Student: How does a nanobody cover a patch of aromatic and aliphatic side chains while also satisfying the charged residues among them? That is the problem at this site on ribosomal silencing factor RsfS from Bacillota.

The target is: MSERPLSEDKDSRELATEIAGVLVEGKAKDVTVLDVKGITLISDYFVIASGRSSTQVKALARRVLENIDTSRKVHVEGEDLGVWVLLDYGDVIVHVFRDTERAFYGLERLWGDAEKIEVRQPETN

The starting nanobody is: QLQLVESGGGLVQAGGSMRLSCAASRNIRYSIVGWHRQAPGKQRELVAKIFLGGTDYADSVKGRFTISRDNTKNTVYLQMNSLKVEDTAVYYCAAWSRNDGRDYWGQGTQVTVSS

Co-folded model of the target and the binder:
Amino acid sequence: MSERPLSEDKDSRELATEIAGVLVEGKAKDVTVLDVKGITLISDYFVIASGRSSTQVKALARRVLENIDTSRKVHVEGEDLGVWVLLDYGDVIVHVFRDTERAFYGLERLWGDAEKIEVRQPETN
Amino acid sequence: QLQLVESGGGLVQAGGSMRLSCAASRNIRYSIVGWHRQAPGKQRELVAKIFLGGTDYADSVKGRFTISRDNTKNTVYLQMNSLKVEDTAVYYCAAWSRNDGRDYWGQGTQVTVSS
């Protein structure tokens, strides 16, 4: 009973890592985890990934929703278009872009000073 | 429909300061919000944008202008310091909607910097 609860950073980091893993398993392109705790108070981590088509973007977003167990209500935006889907898990915000639009919005530059967390990639690239 | 209303513009002397406000008719927590400006005879240009706590600025205003937001008031601000005559323009607030892929624009507010 004397064990400390897990820190908020550990819990949110595990969530971000788990989401990134689901996206990698789903064949998402360029899966990136950003530590934004020093940049914004909105969330602890962003997980960013790309799909090759609107259909794949929607499928990746659904894969995350179906495979990530959480008691929190998840806010979803952009699912119908499949150009940029946002999933807000509270401490983690997920961005799934259609590949051609990822550079267009330039959003990674907004958090360019954020530390990148290593994401385990499949060895069979 | 998302409605945006700018306020806070007016006349100010060079070297002065001014704060613009952009009030949204509904929650803009997940929206990219930008301030744009258009001087007479010139094309509209992005001045600053904010999204999820990240900010970006045009080179001409870096260090002088600060964009911020208050989610509880659905309002985005542009604090403009060390104003120059070249900053004279109509300033527009714009937000891009992820769900319909459209830009929403305010009516604009005039900022005039006198020497």
């Amino acid at each position: 009973m004397s064990e400390r609860p897990l820190s908020e950073d550990k819990d949110s980091r595990e969530l971000a890592t788990e989401i990134a893993g689901v996206l990698v398993e789903g064949k998402a392109k360029d899966v990136t985890v950003l530590d934004v705790k020093g940049i914004t108070l909105i969330s602890d981590y962003f997980v960013i990934a790309s799909g090759r088509s609107s259909t794949q973007v929607k499928a990746l977003a659904r894969r995350v929703l179906e495979n990530i167990d959480t008691s929190r209500k998840v806010h979803v935006e952009g699912e119908d278009l499949g150009v940029w889907v946002l999933l807000d898990y509270g401490d983690v915000i997920v961005h799934v872009f259609r590949d051609t639009e990822r550079a267009f919005y330039g959003l990674e530059r907004l958090w360019g000073d954020a530390e990148k967390i290593e994401v385990r990639q499949p060895e069979t690239n | 429909q998302l409605q945006l209303v700018e306020s806070g513009g007016g006349l100010v002397q060079a070297g002065g300061s001014m704060r613009l406000s952009c009030a949204a008719s509904r929650n803009i927590r997940y929206s990219i919000v930008g301030w744009h400006r258009q001087a007479p005879g010139k094309q509209r240009e992005l001045v600053a944008k904010i999204f999820l706590g990240g900010t970006d600025y045009a080179d001409s205003v870096k260090g002088r202008f600060t964009i911020s937001r208050d989610n509880t008031k659905n309002t985005v601000y542009l604090q403009m310091n060390s104003l120059k005559v070249e900053d004279t323009a109509v300033y527009y607030c714009a937000a891009w909607s992820r769900n319909d892929g459209r830009d929403y624009w305010g009516q604009g507010t005039q900022v005039t910097v006198s020497s």

Tutor: Burying nonpolar surface generally pays, while burying an unpartnered charge costs. Every structure and outcome here is computed, not measured. Numbering runs sequentially along each chain, without an antibody scheme. Each variant is made from and compared with the best design so far, the reference.

Student: Say whether R29->S, in the binder's CDR1, raises binding.

Tutor: It doesn't; predicted binding falls sharply. R29 forms a salt bridge with target D88, which short, neutral serine cannot replace. That may explain the loss, though the variant has no reliable pose.

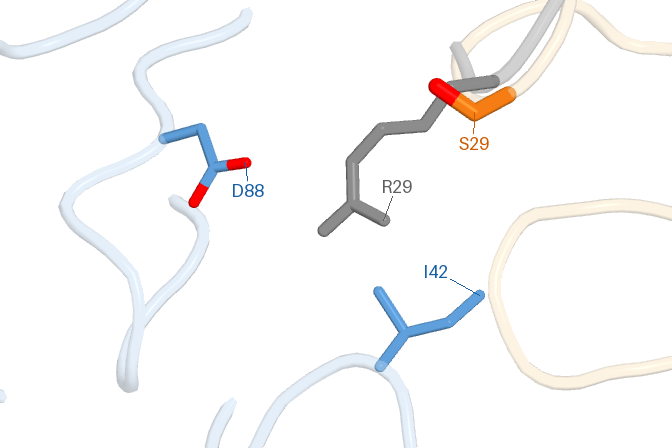
R29->S is overlaid on the reference pose, with the old side chain gray, the new one orange, and target I42 and D88 blue. Throughout, dashed lines are the polar contacts of just the one model drawn; a bond that most other predictions lack is treated as absent in the text.

Student: Is neighboring Y30->D harmful or helpful?

Tutor: Very harmful, by prediction. Y30 rests against target H75, E77, L86 and D88, and hydrogen-bonds to D88. Aspartate's placement is uncertain, but it removes the ring and would bring negative charge near two acids.

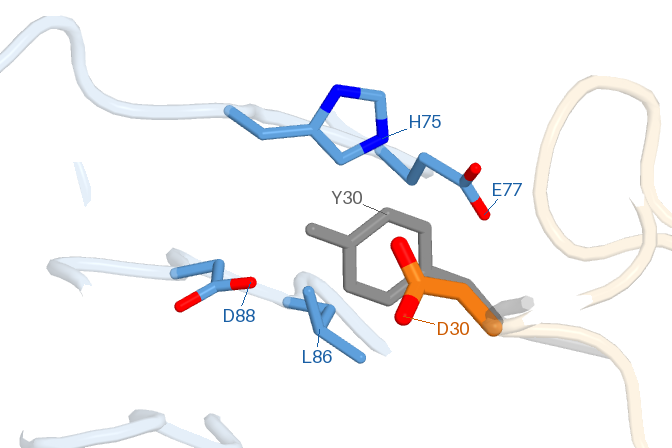
Y30->D is overlaid on the reference pose beside target H75, E77, L86 and D88.

Student: Is Y30->H likely to harm binding?

Tutor: Yes, a large loss is predicted, with no dependable pose. Histidine keeps a ring but may lack the reach of tyrosine's hydroxyl toward target D88.

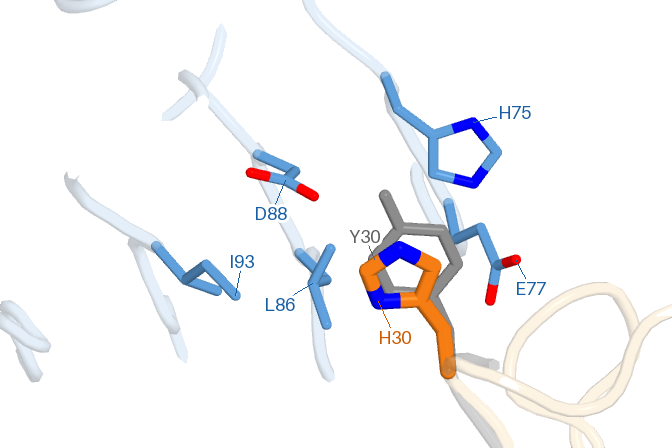
Y30->H is overlaid on the reference pose near target H75, E77, L86, D88 and I93.

Student: R29->K: good idea or bad idea for binding?

Tutor: Bad idea; predicted binding drops. The geometry is unsettled, but charge alone seems insufficient. Arginine's longer, forked side chain may pair better with target D88.

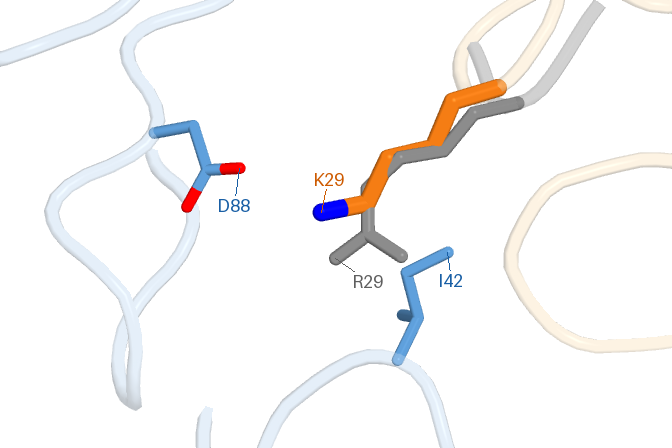
R29->K is shown with target I42 and D88.

Student: Say whether G53->A, in CDR2, raises binding.

Tutor: It doesn't; it lowers predicted binding. Glycine only grazes target I39, T40, I42 and W111. Alanine presses against I42, and binder L52 loses its backbone hydrogen bond to target T40. Perhaps even a methyl group crowds this loop.

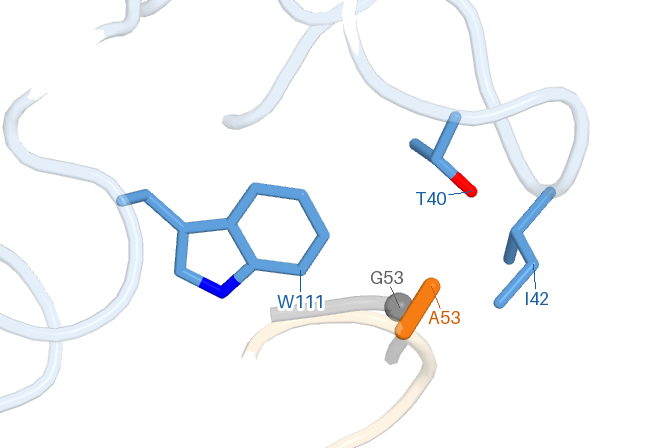
G53->A is shown with target T40, I42 and W111.

Student: Is F51->L, also in CDR2, harmful or helpful?

Tutor: Helpful, the predictions say, so this becomes the reference. Phenylalanine contacts target W84, H95, L107, L110 and W111. Leucine keeps all but H95 and adds a backbone hydrogen bond to W111, so a smaller hydrophobe may settle in more comfortably. Binder L52's bond to target T40 disappears here too, suggesting it is dispensable.

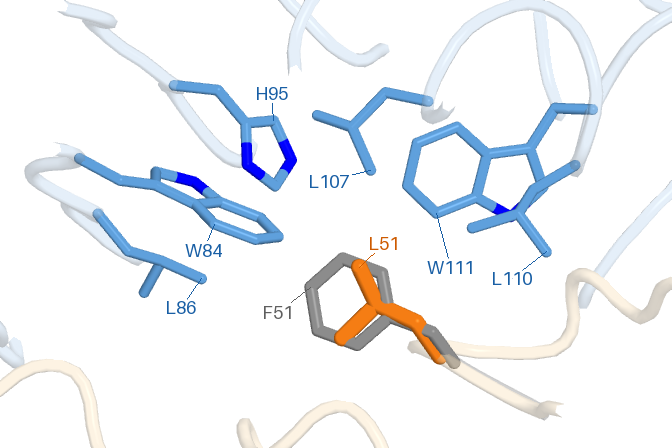
F51->L is shown among target W84, L86, H95, L107, L110 and W111.

Student: Is Y30->L likely to be harmful?

Tutor: Yes, it is expected to be very harmful. No trustworthy pose emerges, but leucine offers neither tyrosine's flat ring nor its hydroxyl for target D88.

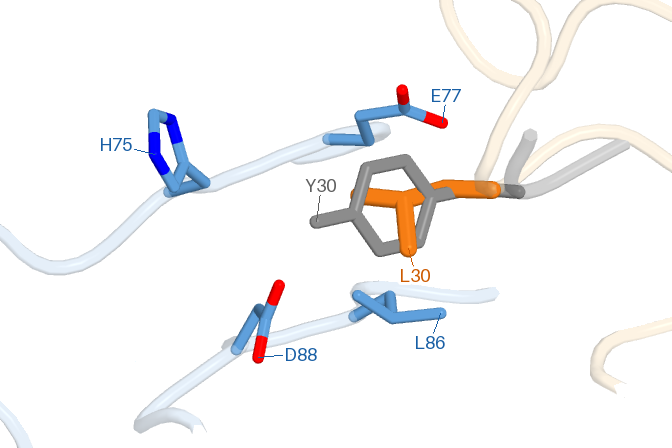
Y30->L is shown with target H75, E77, L86 and D88.

Student: N99->S, in CDR3: good idea or bad?

Tutor: Neither, really. Predicted binding holds about steady, and the reference stays. Asparagine hydrogen-bonds to the backbone of target G78, whereas serine just brushes target L81, so that bond seems to contribute little.

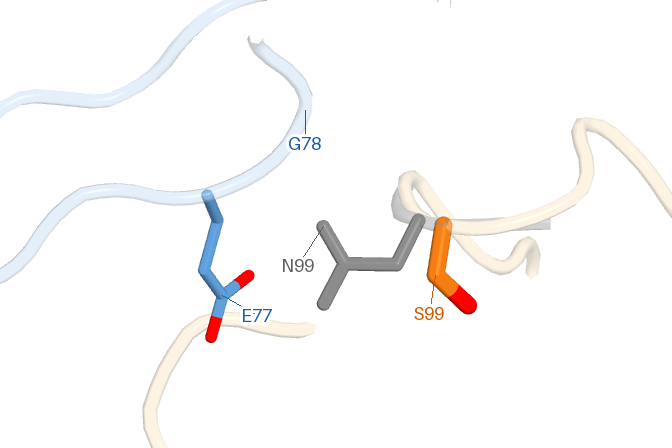
N99->S is shown with target E77 and G78.

Student: Say whether Y30->T raises binding.

Tutor: It doesn't; computed binding is far weaker. Threonine touches target E77 and L86 and hydrogen-bonds to E77, but gives up H75 and D88. Binder I32 gains contact with target Y105, and binder L52 regains its bond to target T40, apparently too little to compensate.

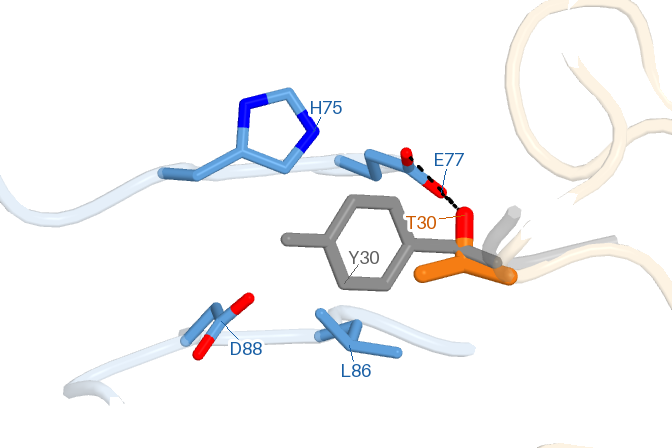
Y30->T is shown with target H75, E77, L86 and D88.

Student: Is Y30->P harmful or helpful?

Tutor: Severely harmful, according to the prediction, which finds no convincing pose. Proline cannot reproduce tyrosine's hydrogen bond to target D88 and may also distort CDR1.

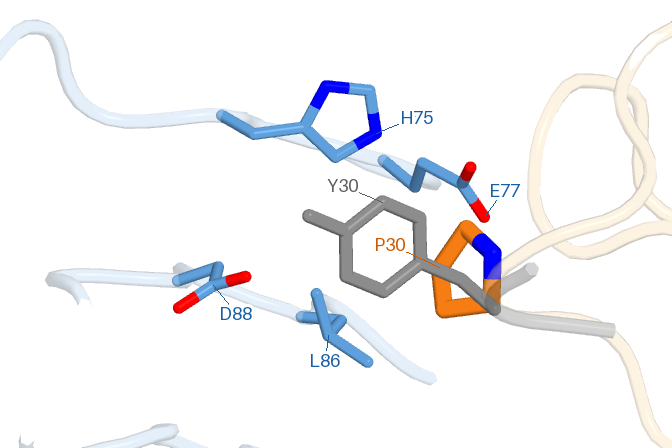
Y30->P is overlaid on the reference pose beside target H75, E77, L86 and D88.

Student: Is N99->L likely to harm binding?

Tutor: Yes, weaker binding is predicted. Leucine trades the bond to target G78 for packing against E77, while binder R98 gains contact with target G78 and a hydrogen bond to the backbone of target W84. Since serine loses the same G78 bond harmlessly, these contacts don't explain the drop.

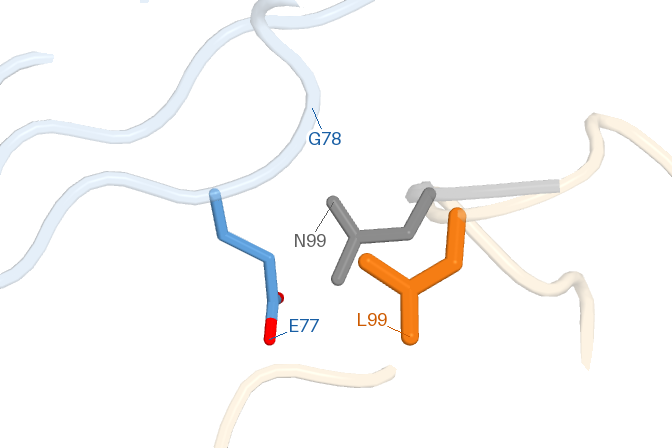
N99->L is shown with target E77 and G78.

Student: G53->V: good idea or bad?

Tutor: Bad idea; predicted binding drops steeply. The pose is uncertain, but the result fits alanine's: there seems to be little room where glycine skims target T40 and I42.

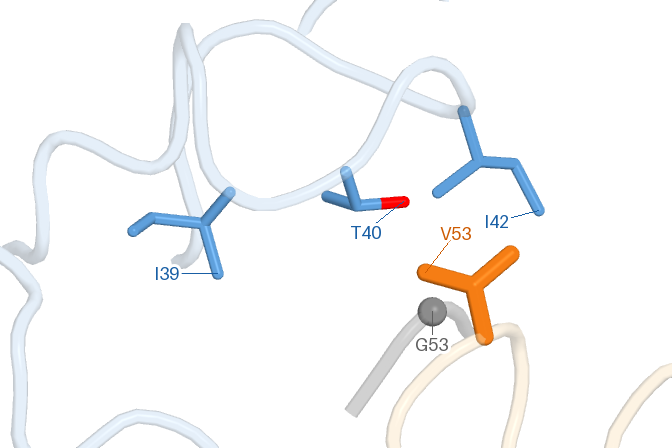
G53->V is shown with target I39, T40 and I42.

Student: Say whether L52->N, in CDR2, raises binding.

Tutor: It doesn't; it greatly lowers modelled binding. Leucine nestles against target I42, F46, I93 and W111, with a backbone hydrogen bond to W111. Asparagine cannot be placed reliably, but its polar amide would presumably suit those greasy neighbors poorly.

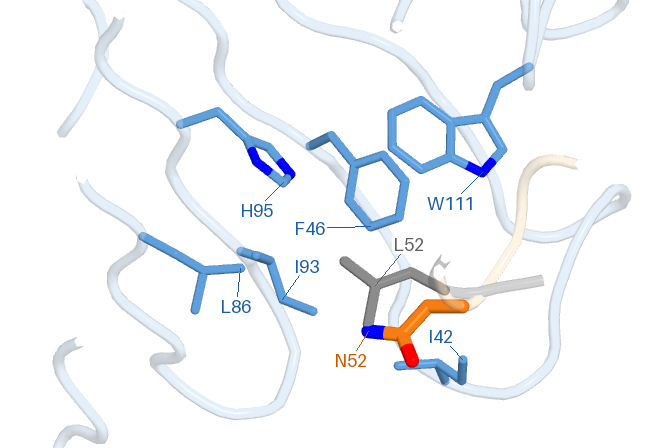
L52->N is overlaid on the reference pose among target I42, F46, L86, I93, H95 and W111.

Student: Is R98->P, in CDR3, harmful or helpful?

Tutor: Helpful, by prediction, and it joins L51 in the reference. Arginine lies against target E77, W84 and L86, forming a salt bridge with E77. Proline keeps only the packing with E77 and W84, and binder L52 stops packing against target W111. However, binder I32 and W96 gain contacts with target Y105 and E101 respectively, and binder T55 makes a backbone-to-backbone hydrogen bond with target L110. Proline may stiffen CDR3 in a shape that seats the whole binder better.

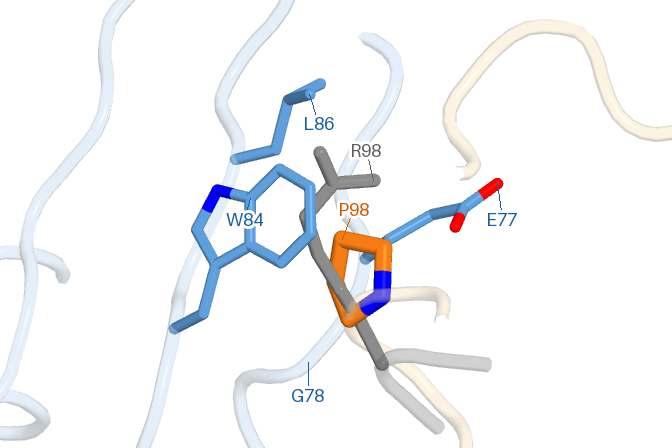
R98->P is shown with target E77, G78, W84 and L86.

Student: Is Y30->G likely to be harmful?

Tutor: Yes, the predicted loss is large. Glycine hardly reaches target W84 and L86, and tyrosine's packing and bond to D88 are gone, probably leaving that surface uncovered.

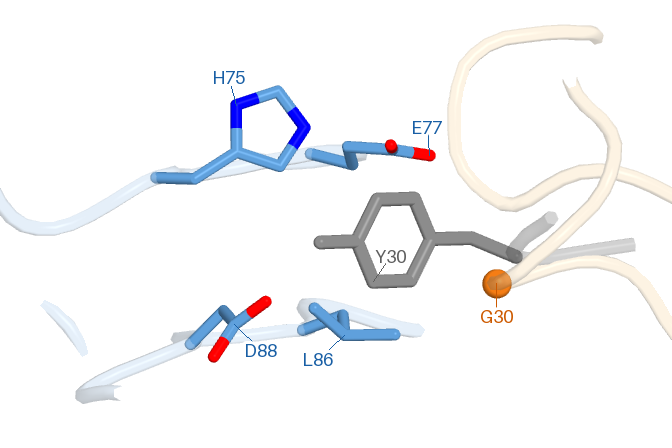
Y30->G is shown with target H75, E77, L86 and D88.

Student: Y30->R: good idea or bad?

Tutor: Bad idea; predicted affinity falls. Arginine keeps the packing with target H75, E77 and L86, hydrogen-bonds to H75 and forms a salt bridge with D88. But binder R29 loses its own bridge to D88, so the two arginines may compete for one partner.

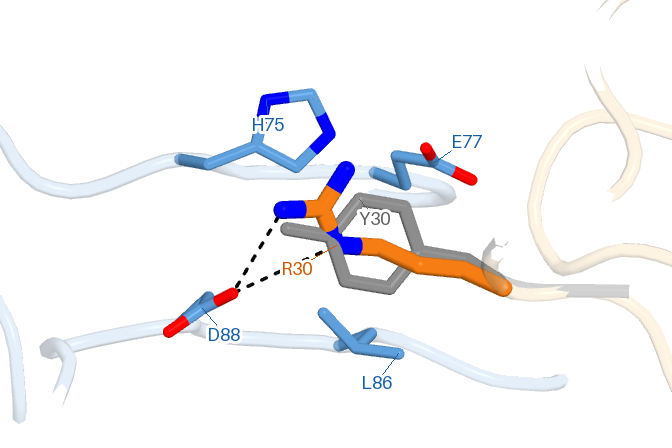
Y30->R is shown with target H75, E77, L86 and D88.

Student: Which design ranks best overall?

Tutor: The one carrying F51->L and R98->P. Its predicted binding is far better than the start's, with moderate confidence in the modelled interface.

Its sequence is: QLQLVESGGGLVQAGGSMRLSCAASRNIRYSIVGWHRQAPGKQRELVAKILLGGTDYADSVKGRFTISRDNTKNTVYLQMNSLKVEDTAVYYCAAWSPNDGRDYWGQGTQVTVSS

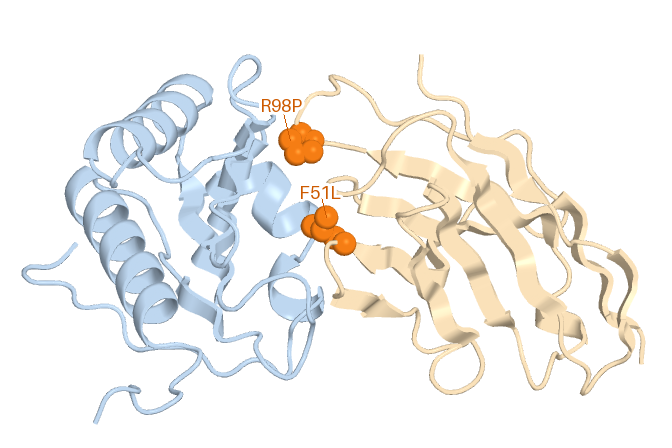
The whole final complex shows the target in pale blue and the binder in pale orange, with the L51 and P98 side chains as orange spheres.

Student: So what does this target want from a binder?

Tutor: The predictions favor close nonpolar packing alongside specific partners for target D88. In CDR2, they prefer leucine to phenylalanine at 51, against target W84, L110 and W111. They favor hydrophobic leucine at 52, against target I42, F46 and I93, and glycine at 53. In CDR1, they favor arginine at 29 for its salt bridge and tyrosine at 30, whose ring and hydroxyl no tested replacement matches.

In CDR3, proline beats arginine at 98 despite the lost salt bridge, and 99 accepts small, polar asparagine or serine. Binder I32 and W96 also cover target W84 and Y105, and binder D56 pairs with target R109, though no variant tests them.

The predictions argue against replacing R29 or Y30, making 52 polar, adding bulk at 53, or putting leucine at 99.